Scientist: The target is an Lrp/AsnC family transcriptional regulator from Thermoprotei, possibly a single domain of it: MEAVLLINCIPGKEDEISQKLRTLPWVKVVYLVYGTYDIVVVIDVPTRDDLRTLVTKHIRGINGILSTTTLLVYERYEGLSV

The starting minibinder is: QSRRRVVLLPTPAGNGESLLVLIDRRGRILAMYAVEEGGELVRPSEEIERLRRALYAAAGSAEAIVDVLRRYLPPEEVERHRRALRRLQ

Backbone model:
């Protein structure tokens, strides 16, 4: 199952946090973003229980994360290949 | 790619549904995700599909993308996304 985490963090910690996130299992990609959120994490995980464990035991424990929002993906669209 | 700064454009449809759009420095669309909190939706709404198609047509131009957003989103949300797109340039 695929999910997206929207993360806010302490200003200036984005690079450090993104590096830690990339070491975790089932994390496909980590984006640094502008706007309402600081980091977007795309996750592909076997089960909802595995997703809950990853978020609650591993991601939220990373120093500097202020909040996480988990959204479930029901459709993915590829970018334009130009 | 994994360390690039891109824009995230959440577009709520009033039912918890959002279209997340990842755009690079050149205004190219890298990916779009139809997402929601409850996991109850099985396909995108007509509004999300219309927005997705319009964004694909505007790809490559930050100004064109902002013009699309003005047609589908409240002004305060458009300004938020406009600011994010300006920070890529």
């Amino acid at each position: 199952m695929e999910a997206v985490l929207l993360i806010n963090c302490i200003p200036g910690k984005e690079d450090e946090i993104s590096q830690k996130l990339r070491t975790l299992p089932w994390v496909k990609v980590v984006y640094l973003v502008y706007g309402t959120y600081d980091i977007v994490v795309v996750i592909d995980v076997p089960t909802r229980d595995d997703l809950r464990t990853l978020v609650t035991k591993h991601i939220r424990g990373i120093n500097g994360i202020l909040s996480t929002t988990t959204l479930l993906v029901y459709e993915r669209y590829e970018g334009l290949s130009v | 790619q994994s360390r690039r700064r891109v824009v995230l454009l959440p577009t709520p449809a009033g039912n918890g549904e959002s279209l997340l759009v990842l755009i690079d420095r050149r205004g190219r669309i890298l990916a779009m995700y139809a997402v929601e909190e409850g996991g109850e939706l099985v396909r995108p709404s007509e509004e999300i599909e219309r927005l997705r198609r319009a964004l694909y047509a505007a790809a490559g131009s930050a100004e064109a993308i902002v013009d699309v957003l003005r047609r589908y989103l409240p002004p305060e949300e458009v300004e938020r996304h406009r600011r994010a797109l300006r920070r890529l340039q």

Colleague: All the structures and binding effects we discuss are computed, and none is measured.

Scientist: What does V42P do to the binder?

Colleague: It is predicted to bind far worse. The binder's Val42, in a loop, only grazes target Tyr74, and proline makes no lasting contact. So small a loss hardly explains the drop, but proline restricts the backbone and may distort the loop.

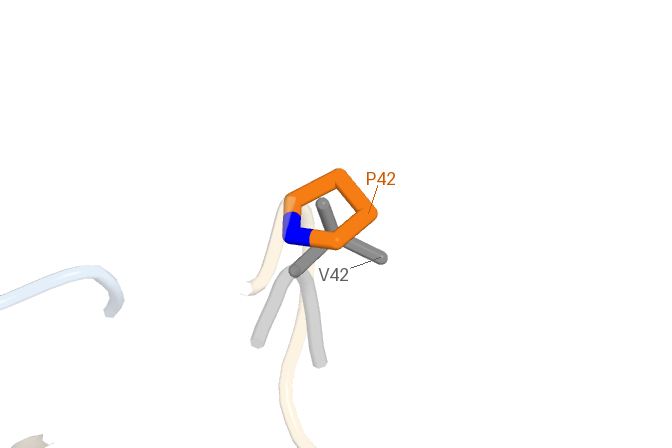
V42P is shown with the old side chain gray and the new one orange; target residues, blue in these close-ups, are too distant to appear here. These views use one predicted model apiece and draw its polar contacts as dashes; some don't hold up in repeat predictions, and the text doesn't count them.

Scientist: And V35D with R52Q?

Colleague: That variant is far inferior by the score, with no reliable pose. In the parent sequence, Val35 on the third strand rests against target Leu71, Leu72 and Val73, and Arg52 in the first helix lies on target Tyr77. Burying aspartate in that greasy patch would be costly, though either mutation could be responsible.

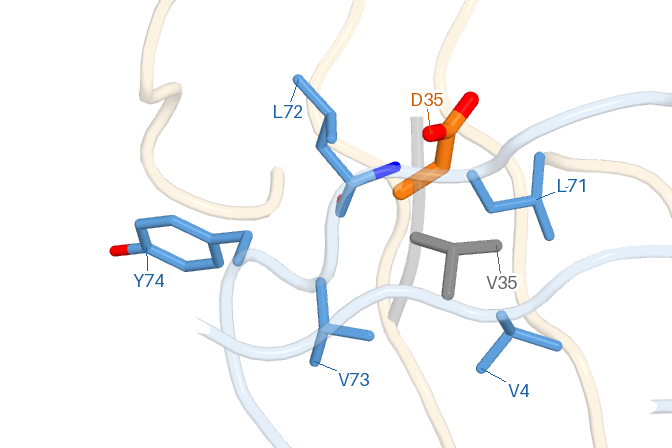
V35D is shown with target Val4, Leu71, Leu72, Val73 and Tyr74.

Scientist: What about A34M and L41Y?

Colleague: They make a poorer predicted binder. Met34 keeps the third strand's backbone hydrogen bonds to target Tyr74 and Glu75, but its packing moves from Tyr74 toward Tyr77. Tyr41, in a loop, touches target Tyr74 as leucine does. The binder's Leu19 loses target Tyr77, so methionine may crowd its neighbors, but its effect isn't isolated.

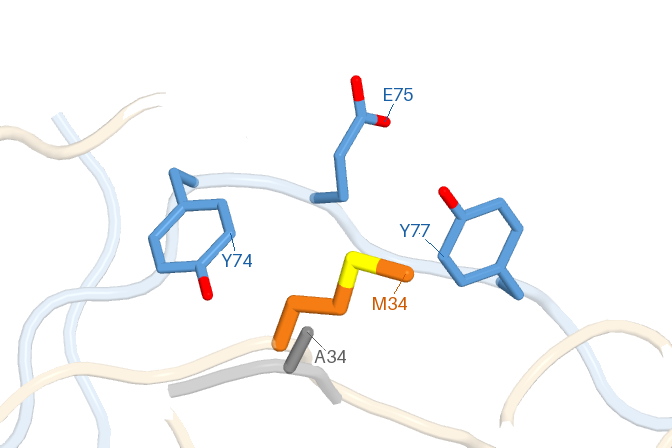
A34M is shown with target Tyr74, Glu75 and Tyr77.

Scientist: How does L8R fare with R52I?

Colleague: The pair is predicted to be very harmful, and the pose becomes uncertain. Leu8, on the binder's first strand, lightly touches target Leu6 and Tyr37, an unpromising place for a charge. Replacing Arg52 may also remove support from target Tyr77. I can't separate the two.

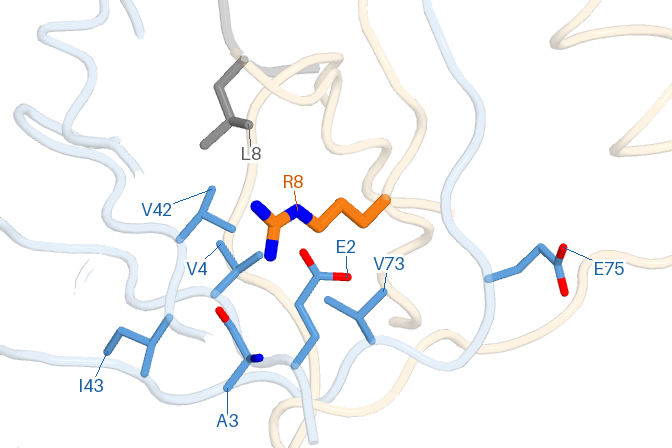
L8R, with the variant laid onto the earlier pose, is shown near target Glu2, Val4, Val42 and Val73.

Scientist: What happens with V7A?

Colleague: It is predicted to bind better, and it becomes the parent sequence. Val7 on the first strand scarcely reaches target Tyr34, whereas Ala7 forms a backbone hydrogen bond with it and packs against target Val33. The backbone bond to target Leu32 passes from binder Arg4 to Arg5. The smaller side chain seems to let the strand slide into a different pairing.

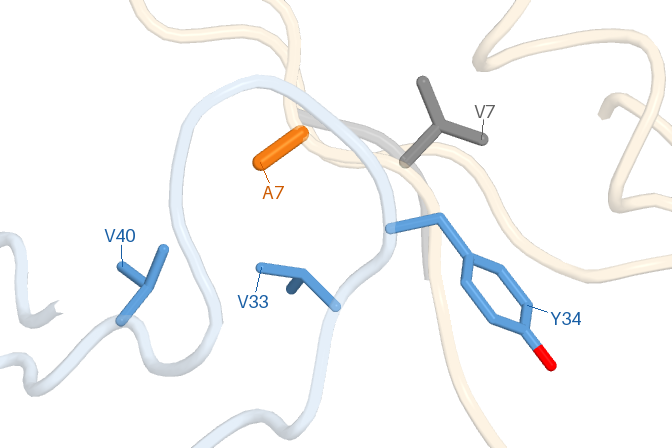
V7A is shown with target Val33, Tyr34 and Val40.

Scientist: And R5Q on that background?

Colleague: It is inferior by the score. Arg5, just before the binder's first strand, pairs through its backbone with target Leu32 and Tyr34, while Gln5 only brushes Tyr34. Binder Arg4 takes back the Leu32 bond and Ala7 leaves target Val33. Glutamine has the same backbone groups, so the side chain presumably influences which alignment forms.

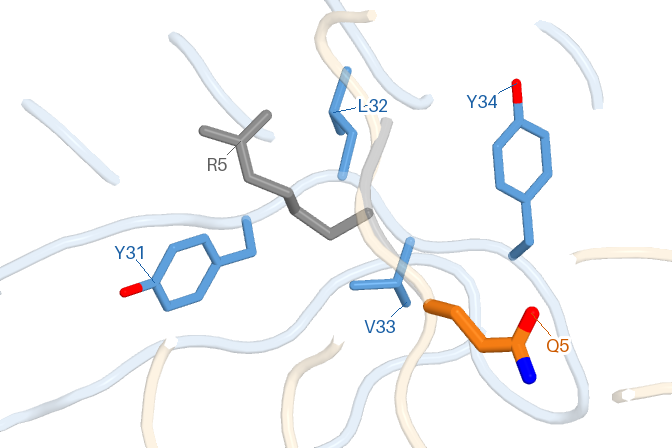
R5Q is shown with target Tyr31, Leu32, Val33 and Tyr34.

Scientist: What about R4E plus Y72F?

Colleague: This is a poorer predicted binder. Arg4, in the binder's opening loop, lies against target Leu32 and Tyr34; glutamate hardly reaches Leu32, and binder Arg5 loses its backbone pairing. Position 72, in the second helix, has no steady target contact with either ring. The charge reversal is the likelier cause, although an effect of Phe72 on the fold remains possible.

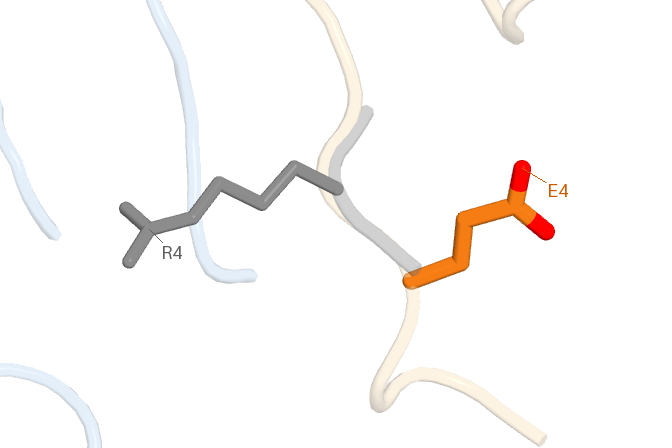
R4E is shown with the old binder laid onto the new pose and no target residue near enough to draw.

Scientist: What does Y33L do?

Colleague: It is predicted to bind worse. Tyr33 on the binder's third strand spans target Val42, Val73 and Arg76. Leucine keeps the latter two but misses Val42, and some contacts of the binder's opening loop go too. This surface appears to need the reach of a broad ring as well as hydrophobicity.

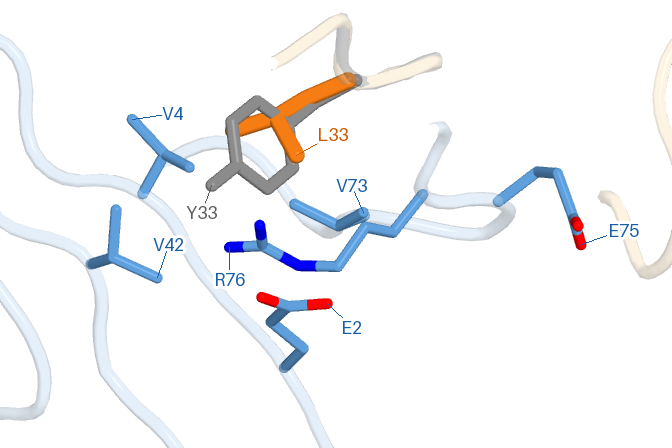
Y33L is shown with target Val4, Val42, Val73 and Arg76 among its neighbors.

Scientist: And A7Y?

Colleague: That mutation is predicted to be very harmful. Ala7's packing on target Val33 and its backbone bond to target Tyr34 both vanish, tyrosine finds no stable contact, and the preceding residues shift. With alanine ahead of both valine and tyrosine, I infer that this strand alignment leaves little room at position 7.

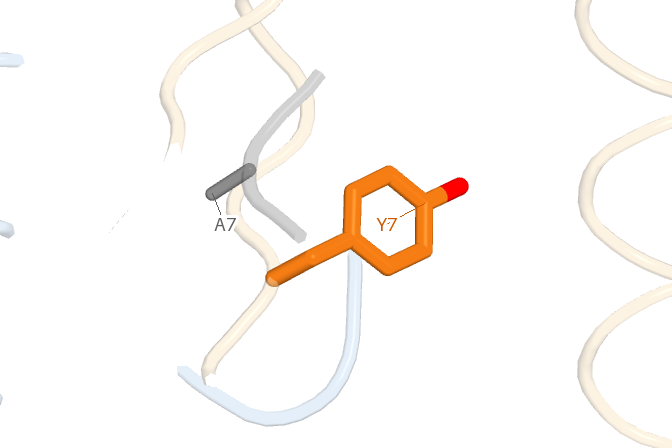
A7Y is shown with the old binder laid onto the new pose and no target residue within drawing range.

Scientist: How about R3S, V6L and G38E together?

Colleague: The variant is superior by the score, and all three carry forward. On the first strand, Val6 lies against target Tyr34, while Leu6 packs on Tyr31 and bonds to Tyr34's backbone. Binder Leu8 now also pairs with Tyr34 and covers target Val33 and Tyr37, replacing contacts from Arg5 and Ala7.

In the loops, position 3 trades a faint touch on target Leu32 for a hydrogen bond to target Asp15, and position 38 loses a marginal contact with target Arg48. The realigned leucines plausibly bury more hydrophobic surface, but no single mutation can take the credit.

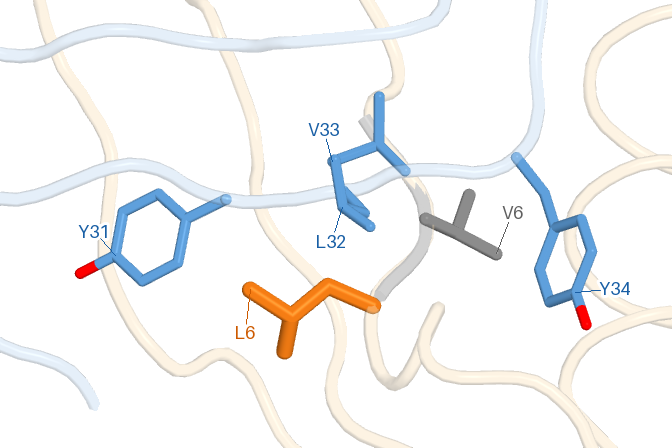
V6L is shown with target Tyr31, Leu32, Val33 and Tyr34.

Scientist: What do R4E and E17Q do here?

Colleague: They are predicted to be harmful. In this parent sequence, Arg4 forms salt bridges with target Glu14 and Asp38 and lies along target Leu32 through Tyr34. Glutamate holds none of these contacts, and those acids would repel it. On the second strand, Gln17 still packs on target Tyr74 but lacks Glu17's hydrogen bond. Both losses could matter.

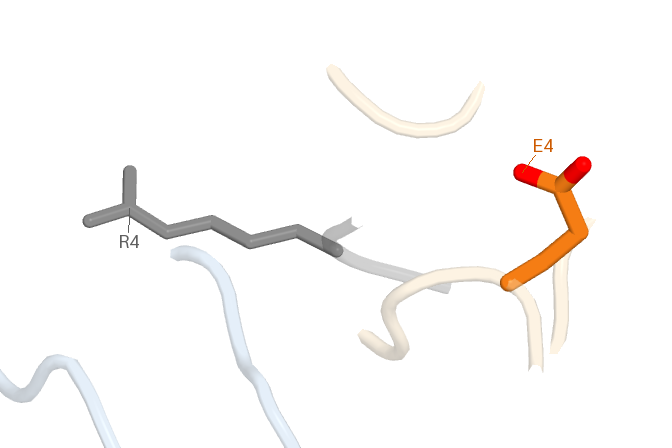
R4E is shown with the old binder laid onto the new pose and no target residue close enough to appear.

Scientist: What about E36V alone?

Colleague: It is predicted to bind worse. On the third strand, valine preserves glutamate's backbone bond to target Leu72 and its packing on Tyr74. The losses are remote: binder Ser3 leaves target Asp15, and binder Leu8 and Pro10 leave target Tyr37. The local contacts don't explain this result.

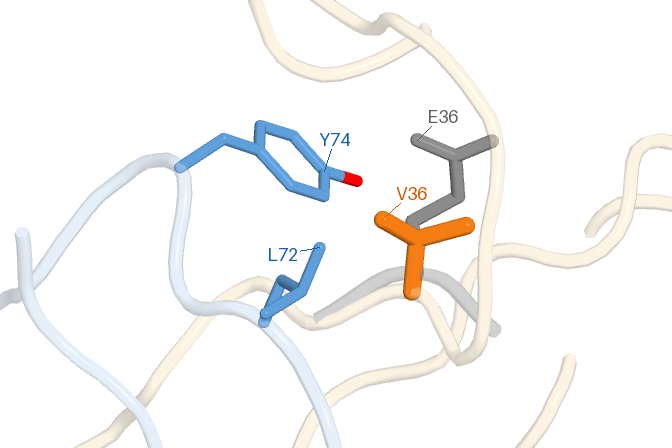
E36V is shown with target Leu72 and Tyr74.

Scientist: And E36V combined with E37P and V42P?

Colleague: That combination is inferior by the score. Val36 keeps the same contacts, and Pro42 touches target Tyr74 as Val42 now does. In the loop, Pro37 only skims target Thr70 and Leu71, where Glu37 packs on Leu71. Binder Glu49 also loses its hydrogen bond to target Tyr77. The prolines may reshape the loop, but E36V is unfavorable even without them.

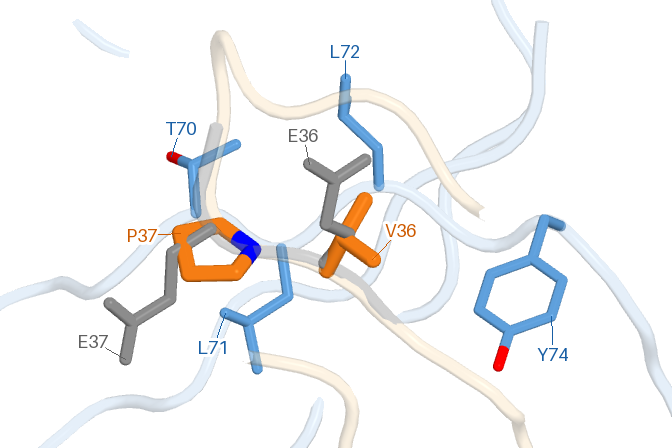
E36V and E37P are shown with target Thr70, Leu71, Leu72 and Tyr74.

Scientist: What if E36V comes with I48L?

Colleague: The result is a poorer predicted binder. Val36 retains its partners, and position 48, in the first helix, just reaches target Tyr74 and Tyr77 with either side chain. The first strand slips back toward pairing through Arg5, with Leu6 losing target Tyr31 and Tyr34. Neither mutation's contacts account for that shift.

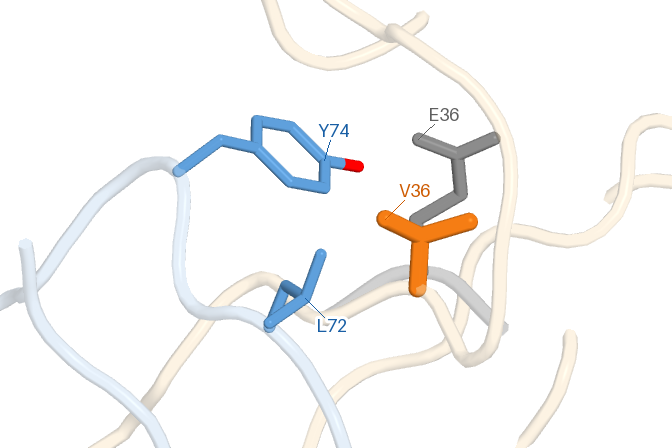
E36V is shown beside target Leu72 and Tyr74.

Scientist: How does V42P alone do in this parent sequence?

Colleague: It is predicted to bind much worse. The binder's Val42 packs on target Tyr74, and proline gives that up; binder Leu8 also leaves target Tyr37. The milder drop alongside E36V and E37P, where Pro42 keeps its contact, suggests that the cost depends on the surrounding loop's shape.

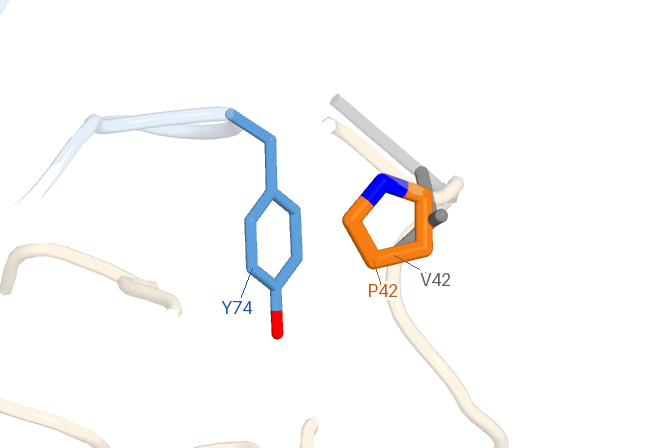
V42P is shown with target Tyr74.

Scientist: And R4M with R52F?

Colleague: They are far inferior by the score. Met4 cannot make Arg4's salt bridges. It instead packs on target Tyr31 and pairs with the backbone of Leu32 and Tyr34, displacing binder Leu6. Phe52 still lies on target Tyr77. The changed alignment is a plausible cause, but each variant replacing Arg52 also falls steeply, always with a second mutation.

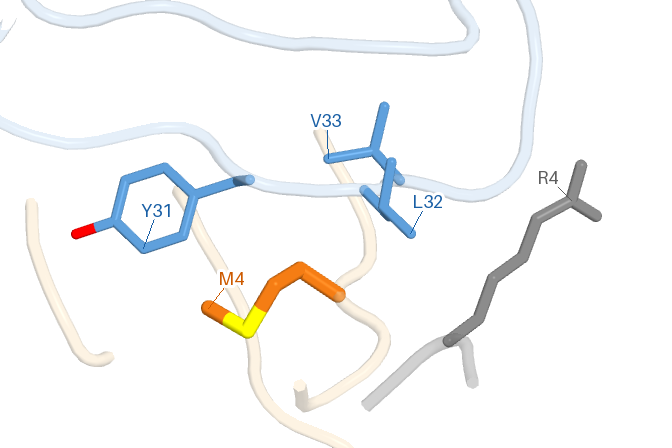
R4M, with the old binder laid onto the new pose, is shown near target Tyr31, Leu32 and Val33.

Scientist: What about I48L with Y56R?

Colleague: This is a better predicted binder, and it becomes the parent sequence. Leu48 remains at the fringe of target Tyr74 and Tyr77. Further along that helix, Tyr56 hydrogen-bonds to target Glu78's backbone and packs on target Leu80, while Arg56 has no steady contact. Binder Leu6 gains a backbone bond to target Leu32, Arg5 packs there too, and Ser3 loses target Asp15. Better strand pairing may help, but the mutated residues' own contacts don't explain the gain.

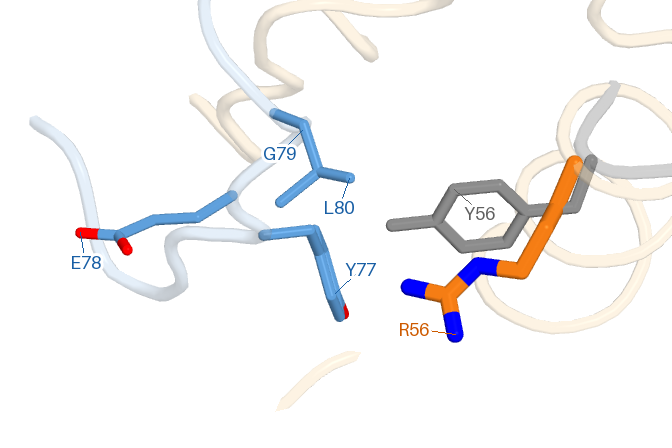
Y56R is shown with target Tyr77, Glu78, Gly79 and Leu80.

Scientist: And I23V with E36V?

Colleague: The pair is predicted to be harmless, scoring about the same, and the parent sequence stays. Position 23 on the second strand has no steady target contact either way. Val36 keeps target Leu72 and Tyr74, and binder Glu37 picks up target Leu71. E36V's cost may depend on the background, or I23V may offset it.

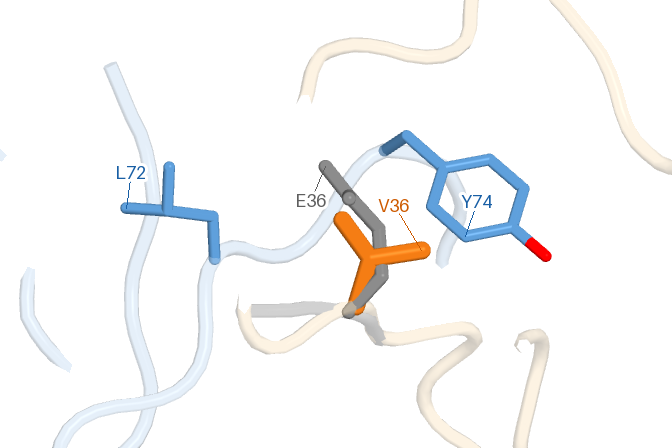
E36V is shown next to target Leu72 and Tyr74.

Scientist: Which design is best overall?

Colleague: The one carrying R3S, V6L, V7A, G38E, I48L and Y56R. It is predicted to bind far better than the start, with a confidently modelled interface: QSSRRLALLPTPAGNGESLLVLIDRRGRILAMYAVEEEGELVRPSEELERLRRALRAAAGSAEAIVDVLRRYLPPEEVERHRRALRRLQ

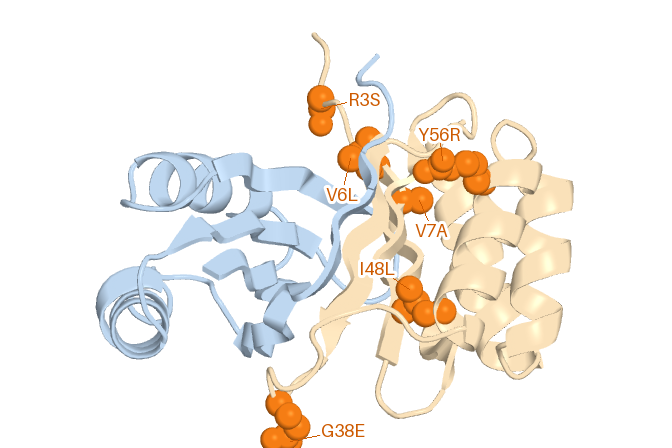
The final complex is shown with the target pale blue, the binder pale orange and side chains that differ from the start as orange spheres.

Scientist: So what does this target want from a binder?

Colleague: The predictions favor backbone pairing along two stretches of the target, backed by hydrophobic packing. At target Tyr31 to Tyr37, they favor leucines at binder positions 6 and 8, with a small residue between them. Binder Ala84, Arg87 and Leu88 also cover target Tyr34.

At target Leu71 to Tyr77, binder residues 32 to 36 supply the pairing. The favored side chains are a broad aromatic at 33 and, less certainly, a small residue at 34 and a hydrophobic one at 35. Binder Glu17 and Glu49 hydrogen-bond to target Tyr74 and Tyr77 respectively, and Arg52, which packs on Tyr77, looks worth keeping.

The predictions disfavor proline at binder position 42, bulk at 7 and glutamine at 5. On evidence from paired mutations, they also disfavor charges at 8 and 35 and replacing Arg4, although it has no steady contact in the final model. Valine at 36 offers no predicted advantage. Because the first strand shifts so readily, a mutation is best judged by its modelled effect on the whole interface.